# A minibinder on the surface of a Lachnospiraceae cupin

The surface that the binder covered ran from a short helix, across the edge of a group of strands, to the loop at the target's C terminus. The target was a cupin domain-containing protein from Lachnospiraceae, possibly a single domain of it. The binder had 63 residues, forming an N-terminal loop and two helices.

Target sequence: MVMDKYVWVRRPGEQQKVLLETCPTWEHDPDQWTCSDEAEEESFLVVEGRAYVELRDGTRFRFSAGDLVTFPVHKAGDWTWVVEEKIKKHYIYNLDK

Starting binder sequence: GPGGEAATVEEKEASLAIAIEEAREQLKYIEENADGSVTEEDIEFFIQLVRRIISLIISLAKQ

Co-folded model of the target and the binder:
């Protein structure tokens, strides 16, 4: 499994959704920027908006309200965030450990 | 951070607190149902919670 180039987008189970809705929120208006060096594995539930991340090779991973998304450990510049509609999400680190 | 920056101490601590609370709740469930209704899936969920807690403790120790 190629973890450094894979963003996992899926629909949450009911229990996962309830948990994630208690986690801290983050939001951002339309914009784009590149990721920084090494973060923990981040999982987040999108509750509003839509965005994608674009990898160095041009591959895009899109997500929007209702999606559970997991970003693997990565290096600065591995992907670019592009917010198309104001996004709001609940996030937690290391959910799938 | 949640916008593609490195996770901060505060962000990791929030994730850890959530994981600890979940682990406490799952342990209580297991203890209350130890007489035979606890499934393998219930135990595996608890183990996953402990693994998440440990990973966050290790991450915070590297700060």

All structures and outcomes here reflect a prediction model's reading of the interface, with nothing measured at the bench. Each mutant carried one mutation and was compared with the working design, the best binder up to that point.

## The binder's helices against the target

The first mutant had isoleucine in place of Leu56, a residue of the binder's second helix that rested against the target's Asn94. Predicted affinity fell sharply, and the model could not place the binder with confidence. Isoleucine branches closer to the backbone than leucine, which may have suited neither the helix nor the local fit.

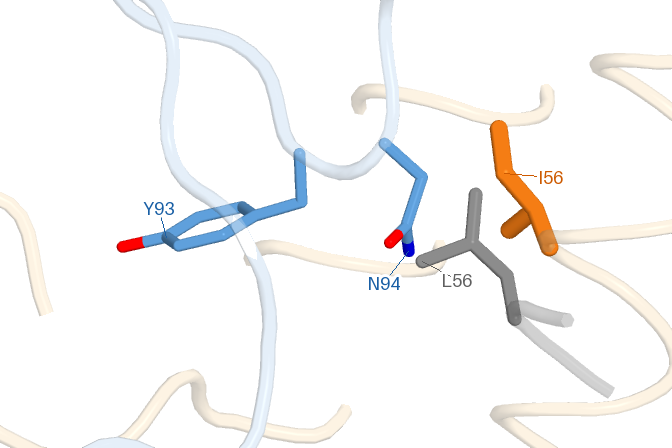
Isoleucine (orange) in place of the binder's Leu56 (gray), with target residues Tyr93 and Asn94 in blue. Here and below, any dashes link polar atoms that lie close in one sampled model; the discussion ignores those that don't recur across predictions.

In the binder's first helix, aspartate went in place of Glu22, which lay against the target's Leu19. This mutant was less likely to bind, by the model, and no reliable pose emerged. Aspartate kept the charge but shortened the hydrocarbon stretch that had probably met the leucine.

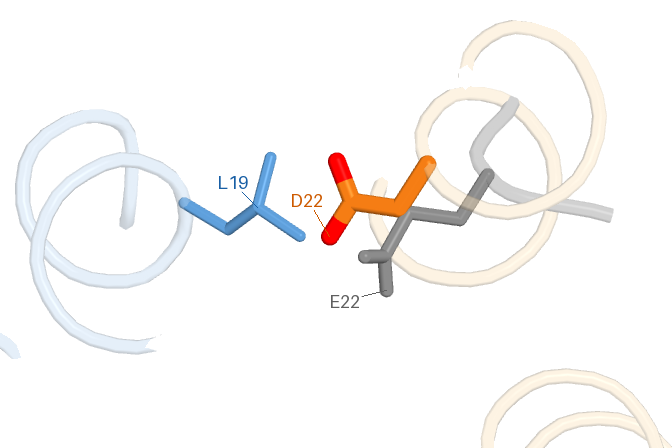
Aspartate in place of the binder's Glu22, with target Leu19.

Isoleucine was then tried in place of the same Glu22, opposite the target's Leu19. Predicted affinity rose, and this mutant became the working design. Ile22 kept the Leu19 contact, plausibly as a better hydrophobic partner. Elsewhere, binder Glu11 reached target Tyr93 and binder Gln26 hydrogen-bonded to target Gln15, although binder Ser55 lost its bond to target Asn94.

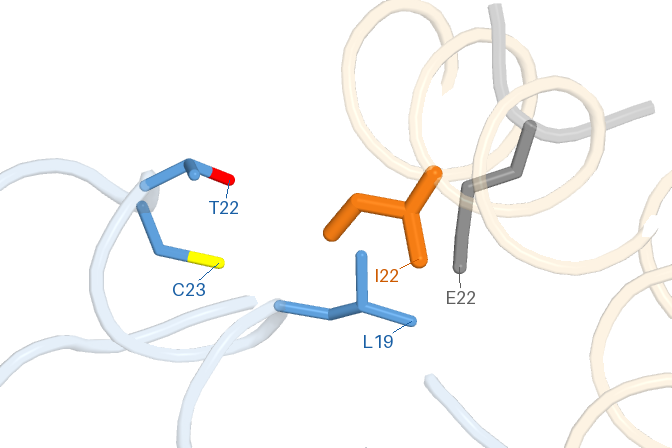
Isoleucine in place of the binder's Glu22, with target Leu19, Thr22 and Cys23.

## The N-terminal loop and first helix

Lysine went in place of Ala6, a binder loop residue that only grazed the target's Asp37 and Glu38. The modelled interaction got weaker. Despite its acidic neighbours, the lysine merely brushed target Glu38 and Glu40 and formed no salt bridge, while binder Ser15 lost its hydrogen bond to the backbone of target Tyr93. The longer side chain may have disturbed how the binder sat.

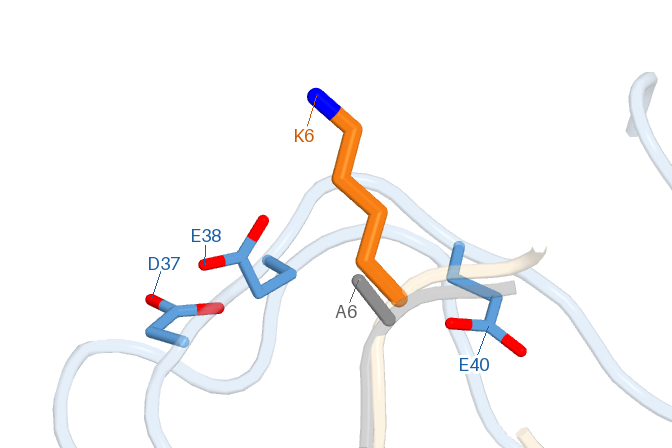
Lysine in place of the binder's Ala6, with target Asp37, Glu38 and Glu40.

The next mutant had tyrosine in place of Glu11, which touched the target's Tyr93 from the binder's first helix. The mutation was predicted to be severely damaging, and the binder's position became uncertain. There may have been no room for another ring, but no contacts were available to confirm that.

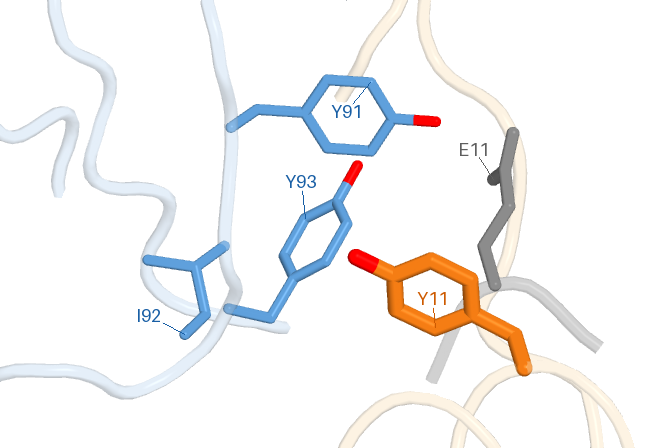
Tyrosine in place of the binder's Glu11, with target Tyr91, Ile92 and Tyr93.

Asparagine in place of Ile22 altered the binder's contact with target Leu19 again. Predicted affinity dropped steeply, with no dependable pose, so isoleucine stayed. Both short polar residues, charged aspartate and neutral asparagine, had now fared poorly here, suggesting that nonpolar surface mattered more than simply removing a charge.

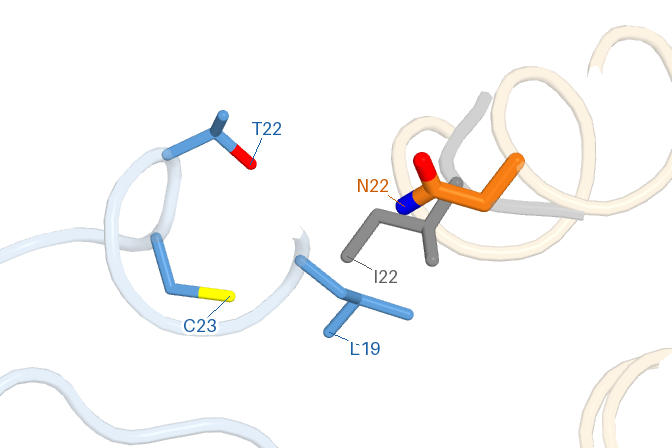
Asparagine in place of the binder's Ile22, with target Leu19, Thr22 and Cys23.

Near the binder's N terminus, serine went in place of Pro2, which nestled against the target's Trp26 and Tyr91 and hydrogen-bonded through its backbone to target Lys89. By the model, this mutant was far less likely to bind, and it had no convincing placement. Proline sits well against aromatic rings and restrains the backbone, and serine probably gave up both benefits.

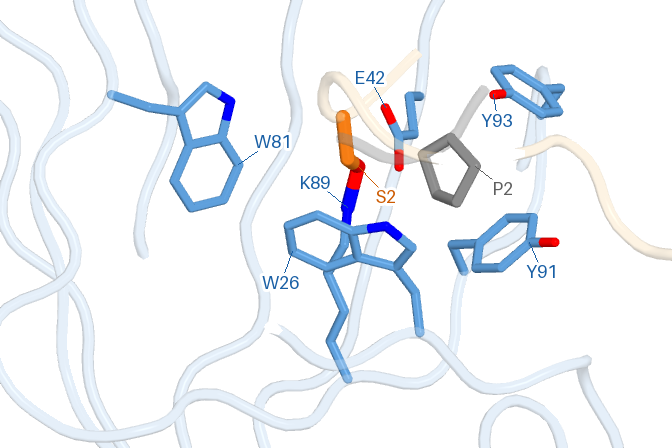
Serine in place of the binder's Pro2, with target residues including Trp26, Trp81, Lys89 and Tyr91.

## The second helix and the loop's edge

Valine was tried in place of Glu41, which hydrogen-bonded from the binder's second helix to the backbone of target Gly13. The modelled interaction got much weaker, and the pose was unreliable. Valine's side chain cannot make that bond and is less suited to helices, and either could have contributed.

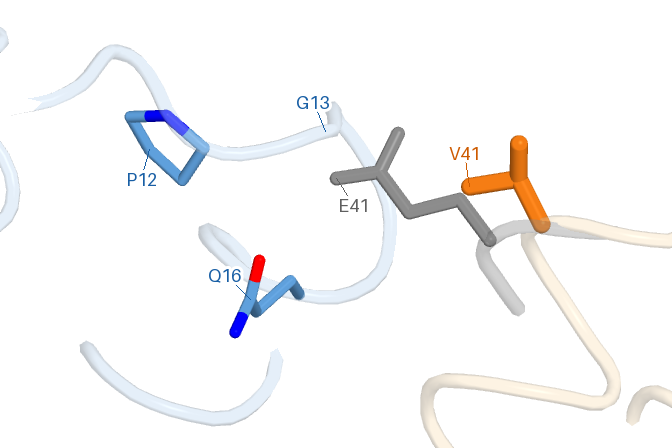
Valine in place of the binder's Glu41, with the mutant laid onto the earlier design's pose beside target Pro12, Gly13 and Gln16.

Further along that helix, serine went in place of Arg52, which leaned on the target's Asn94 and hydrogen-bonded to its backbone and that of Tyr93. The mutation was predicted to be advantageous and joined Ile22 in the working design. Ser52 bonded to the backbone of target Asn94 and Leu95 and touched Leu95, while binder Arg51 gained contact with target Lys97. A small polar residue may have let the target's tail settle more comfortably against the helix.

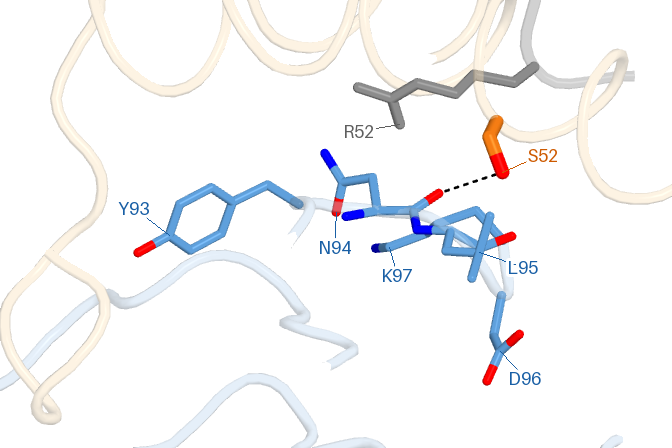
Serine in place of the binder's Arg52, with target residues Tyr93 through Lys97.

Another mutant carried histidine in place of Phe45, whose ring lay against Gln16 and Leu19 of the target's helix. Predicted affinity fell a long way, and the model settled on no trustworthy arrangement. Histidine's smaller, more polar ring was probably a poor cover for this patch.

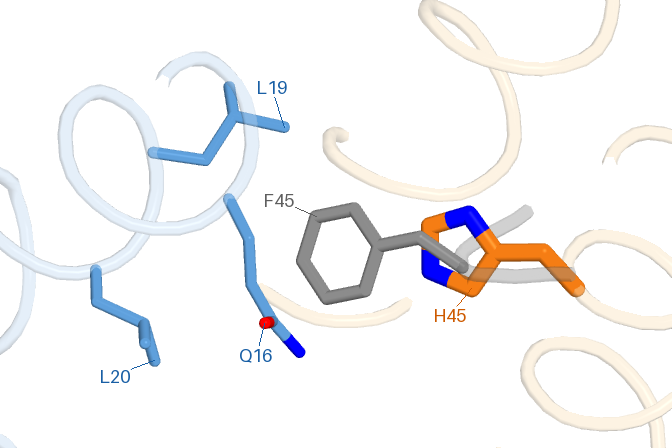
Histidine in place of the binder's Phe45, with target Gln16, Leu19 and Leu20.

Back in the binder's loop, tyrosine went in place of Ala6, which now skimmed the target's Ser36, Asp37 and Glu38. The model judged binding less likely. Tyr6 did press against target Asp37 and Ala39, but binder Ser52 lost its bond to the backbone of target Leu95. As with lysine, bulk here seemed to cost interactions elsewhere.

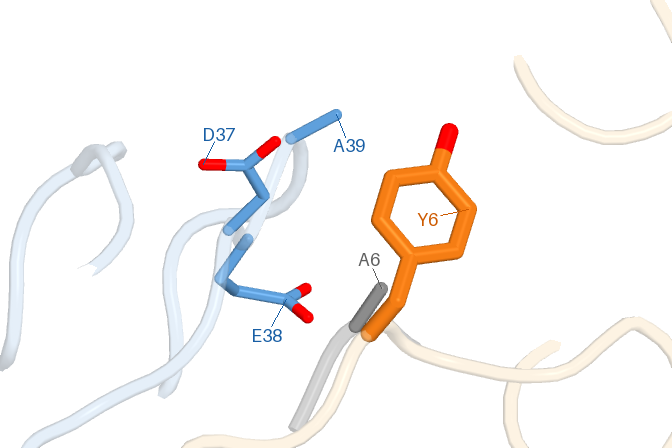
Tyrosine in place of the binder's Ala6, with target Asp37, Glu38 and Ala39.

Arginine was next put in place of Phe45, the binder's ring on target Gln16 and Leu19. This was predicted to be highly damaging. Arg45 found no lasting partner, and among other shifts, binder Gln26 lost its bond to target Gln15. A flexible, charged side chain apparently could not stand in for a broad hydrophobic face.

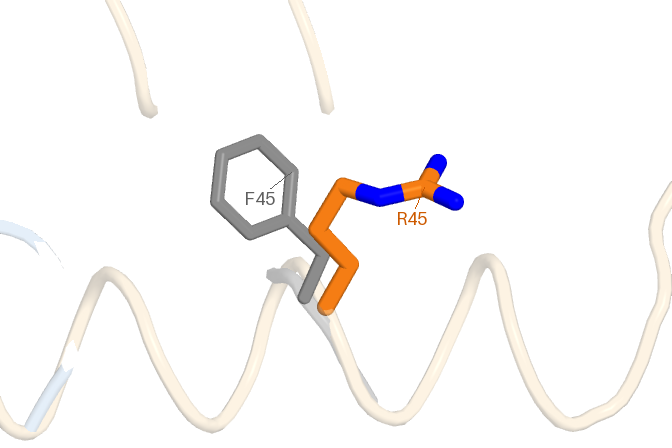
Arginine in place of the binder's Phe45, with the old binder laid onto the new pose and no target residue near enough to draw.

Tryptophan in place of Phe45 brought a different side chain to the same target residues, Gln16 and Leu19. Predicted affinity was about unchanged, and the working design kept phenylalanine. Trp45 touched target Gln16, Leu20 and Leu95, but no longer Leu19. Set beside histidine and arginine, it suggested that a large hydrophobic ring was what counted, with no benefit from extra size.

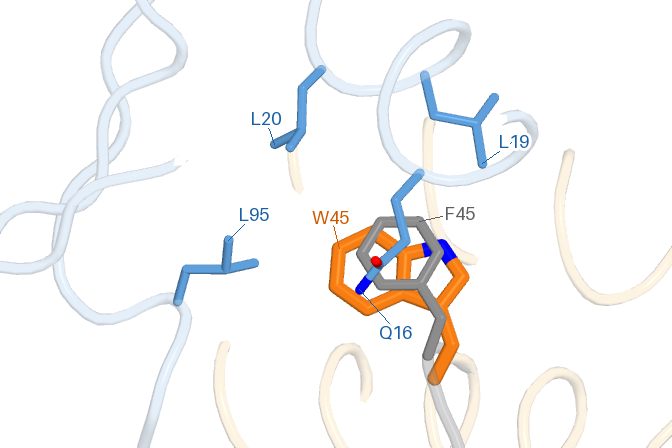
Tryptophan in place of the binder's Phe45, with target Gln16, Leu19, Leu20 and Leu95.

## Polar positions around the interface

Threonine went in place of Glu5, a binder loop residue in faint contact with the target's Ser36. The mutation was predicted to be tolerated, with no clear gain, and was not kept. Thr5 only brushed target Ser36, Asp37 and Glu38, so neither side chain appeared to contribute much.

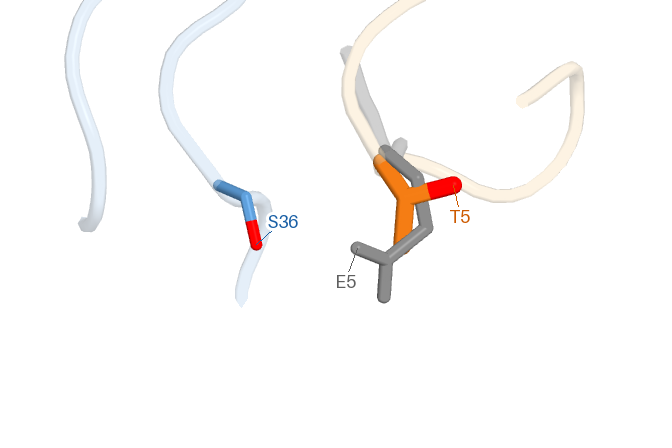
Threonine in place of the binder's Glu5, with target Ser36.

On the binder's second helix, histidine was tried in place of Gln48, which touched target Leu95 and hydrogen-bonded to target Asp96. The modelled interaction was about as strong as before, and glutamine stayed. His48 kept those interactions and added a bond to the Leu95 backbone. Other contacts came and went, including a loss between binder Glu11 and target Tyr93, so the changes may have cancelled out.

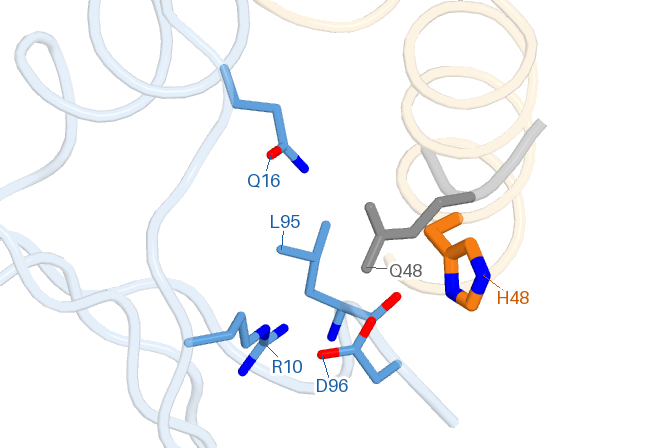
Histidine in place of the binder's Gln48, with target Arg10, Gln16, Leu95 and Asp96.

Glycine in place of Glu5 removed the binder side chain that lay lightly by target Ser36. Predicted affinity rose, and the mutation was carried forward. Gly5 itself hardly met the target, but binder Gly1 moved its backbone bond from target Tyr93 to Glu38, and binder Phe45 and Leu49 reached target Leu20 and Leu95, respectively. Threonine had also removed the charge without benefit, so glycine's backbone freedom was the likelier explanation.

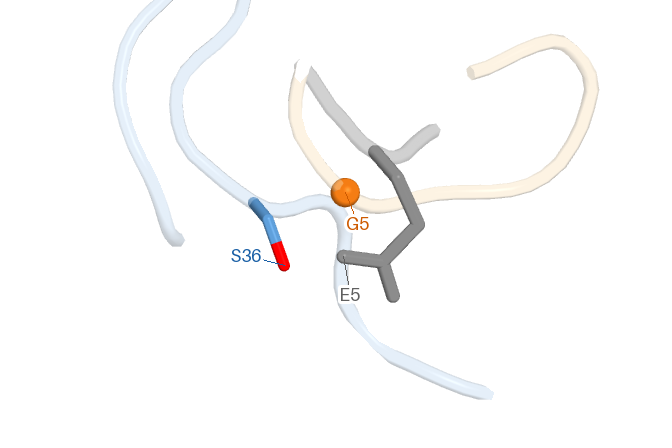
Glycine in place of the binder's Glu5, with target Ser36.

In the binder's first helix, glutamate went in place of Gln26, which hydrogen-bonded to target Gln15 and touched target Leu19. The mutant was much less likely to bind, by the model. Glu26 held no stable contact, and binder Ser52 lost its backbone bond with target Asn94 and its contact with Leu95. Replacing an amide that can donate hydrogen bonds with a negative charge probably suited neither neighbour on the target's helix.

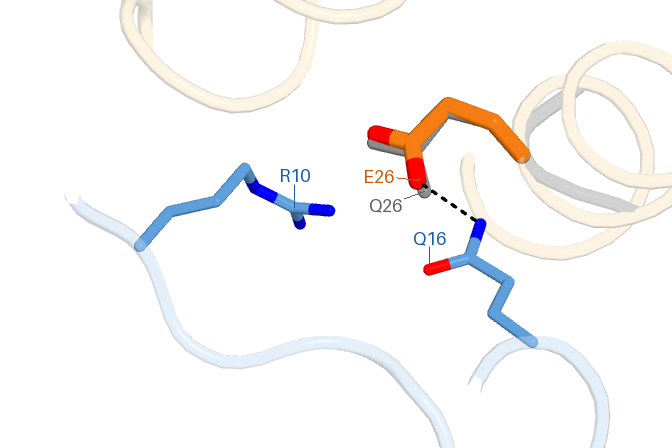
Glutamate in place of the binder's Gln26, with the old binder laid onto the new pose and target Arg10 and Gln16 drawn.

## The interface as a whole

The best design combined glycine in place of Glu5, isoleucine in place of Glu22 and serine in place of Arg52. Its predicted affinity was far above that of the starting binder, and its interface was modelled with confidence.

Final binder sequence: GPGGGAATVEEKEASLAIAIEIAREQLKYIEENADGSVTEEDIEFFIQLVRSIISLIISLAKQ

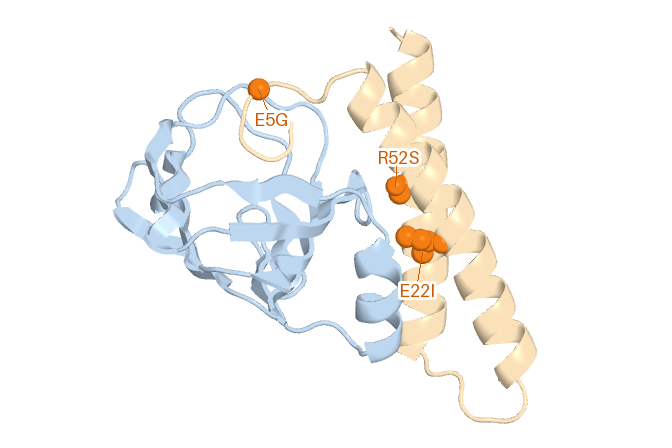
The final complex, with the target in pale blue, the binder in pale orange and side chains that differ from the start as orange spheres.

Around Leu19 on the target's helix, the predictions favored hydrophobic cover: isoleucine at binder position 22 and a large ring, phenylalanine or tryptophan, at 45. Beside these they favored keeping the binder's hydrogen-bonding Gln26 and Glu41. Short polar residues at 22, histidine or arginine at 45, glutamate at 26 and valine at 41 were all disfavored.

Along the target's C-terminal stretch, they favored a small serine at binder position 52, bonding to the target's backbone, with glutamine or histidine at 48 and leucine over isoleucine at 56. The binder's Lys12 and Ser59 engaged target Glu40, and its Ser15 engaged target Tyr93, in both the starting and final designs, though none of these was tested by mutation.

Toward the binder's N terminus, the predictions favored proline at position 2 against target Trp26 and Tyr91, flexible glycine at 5 and small alanine at 6. They argued against serine at 2, bulky side chains at 6 and tyrosine at 11, even where nearby charges or rings on the target made a larger residue look attractive.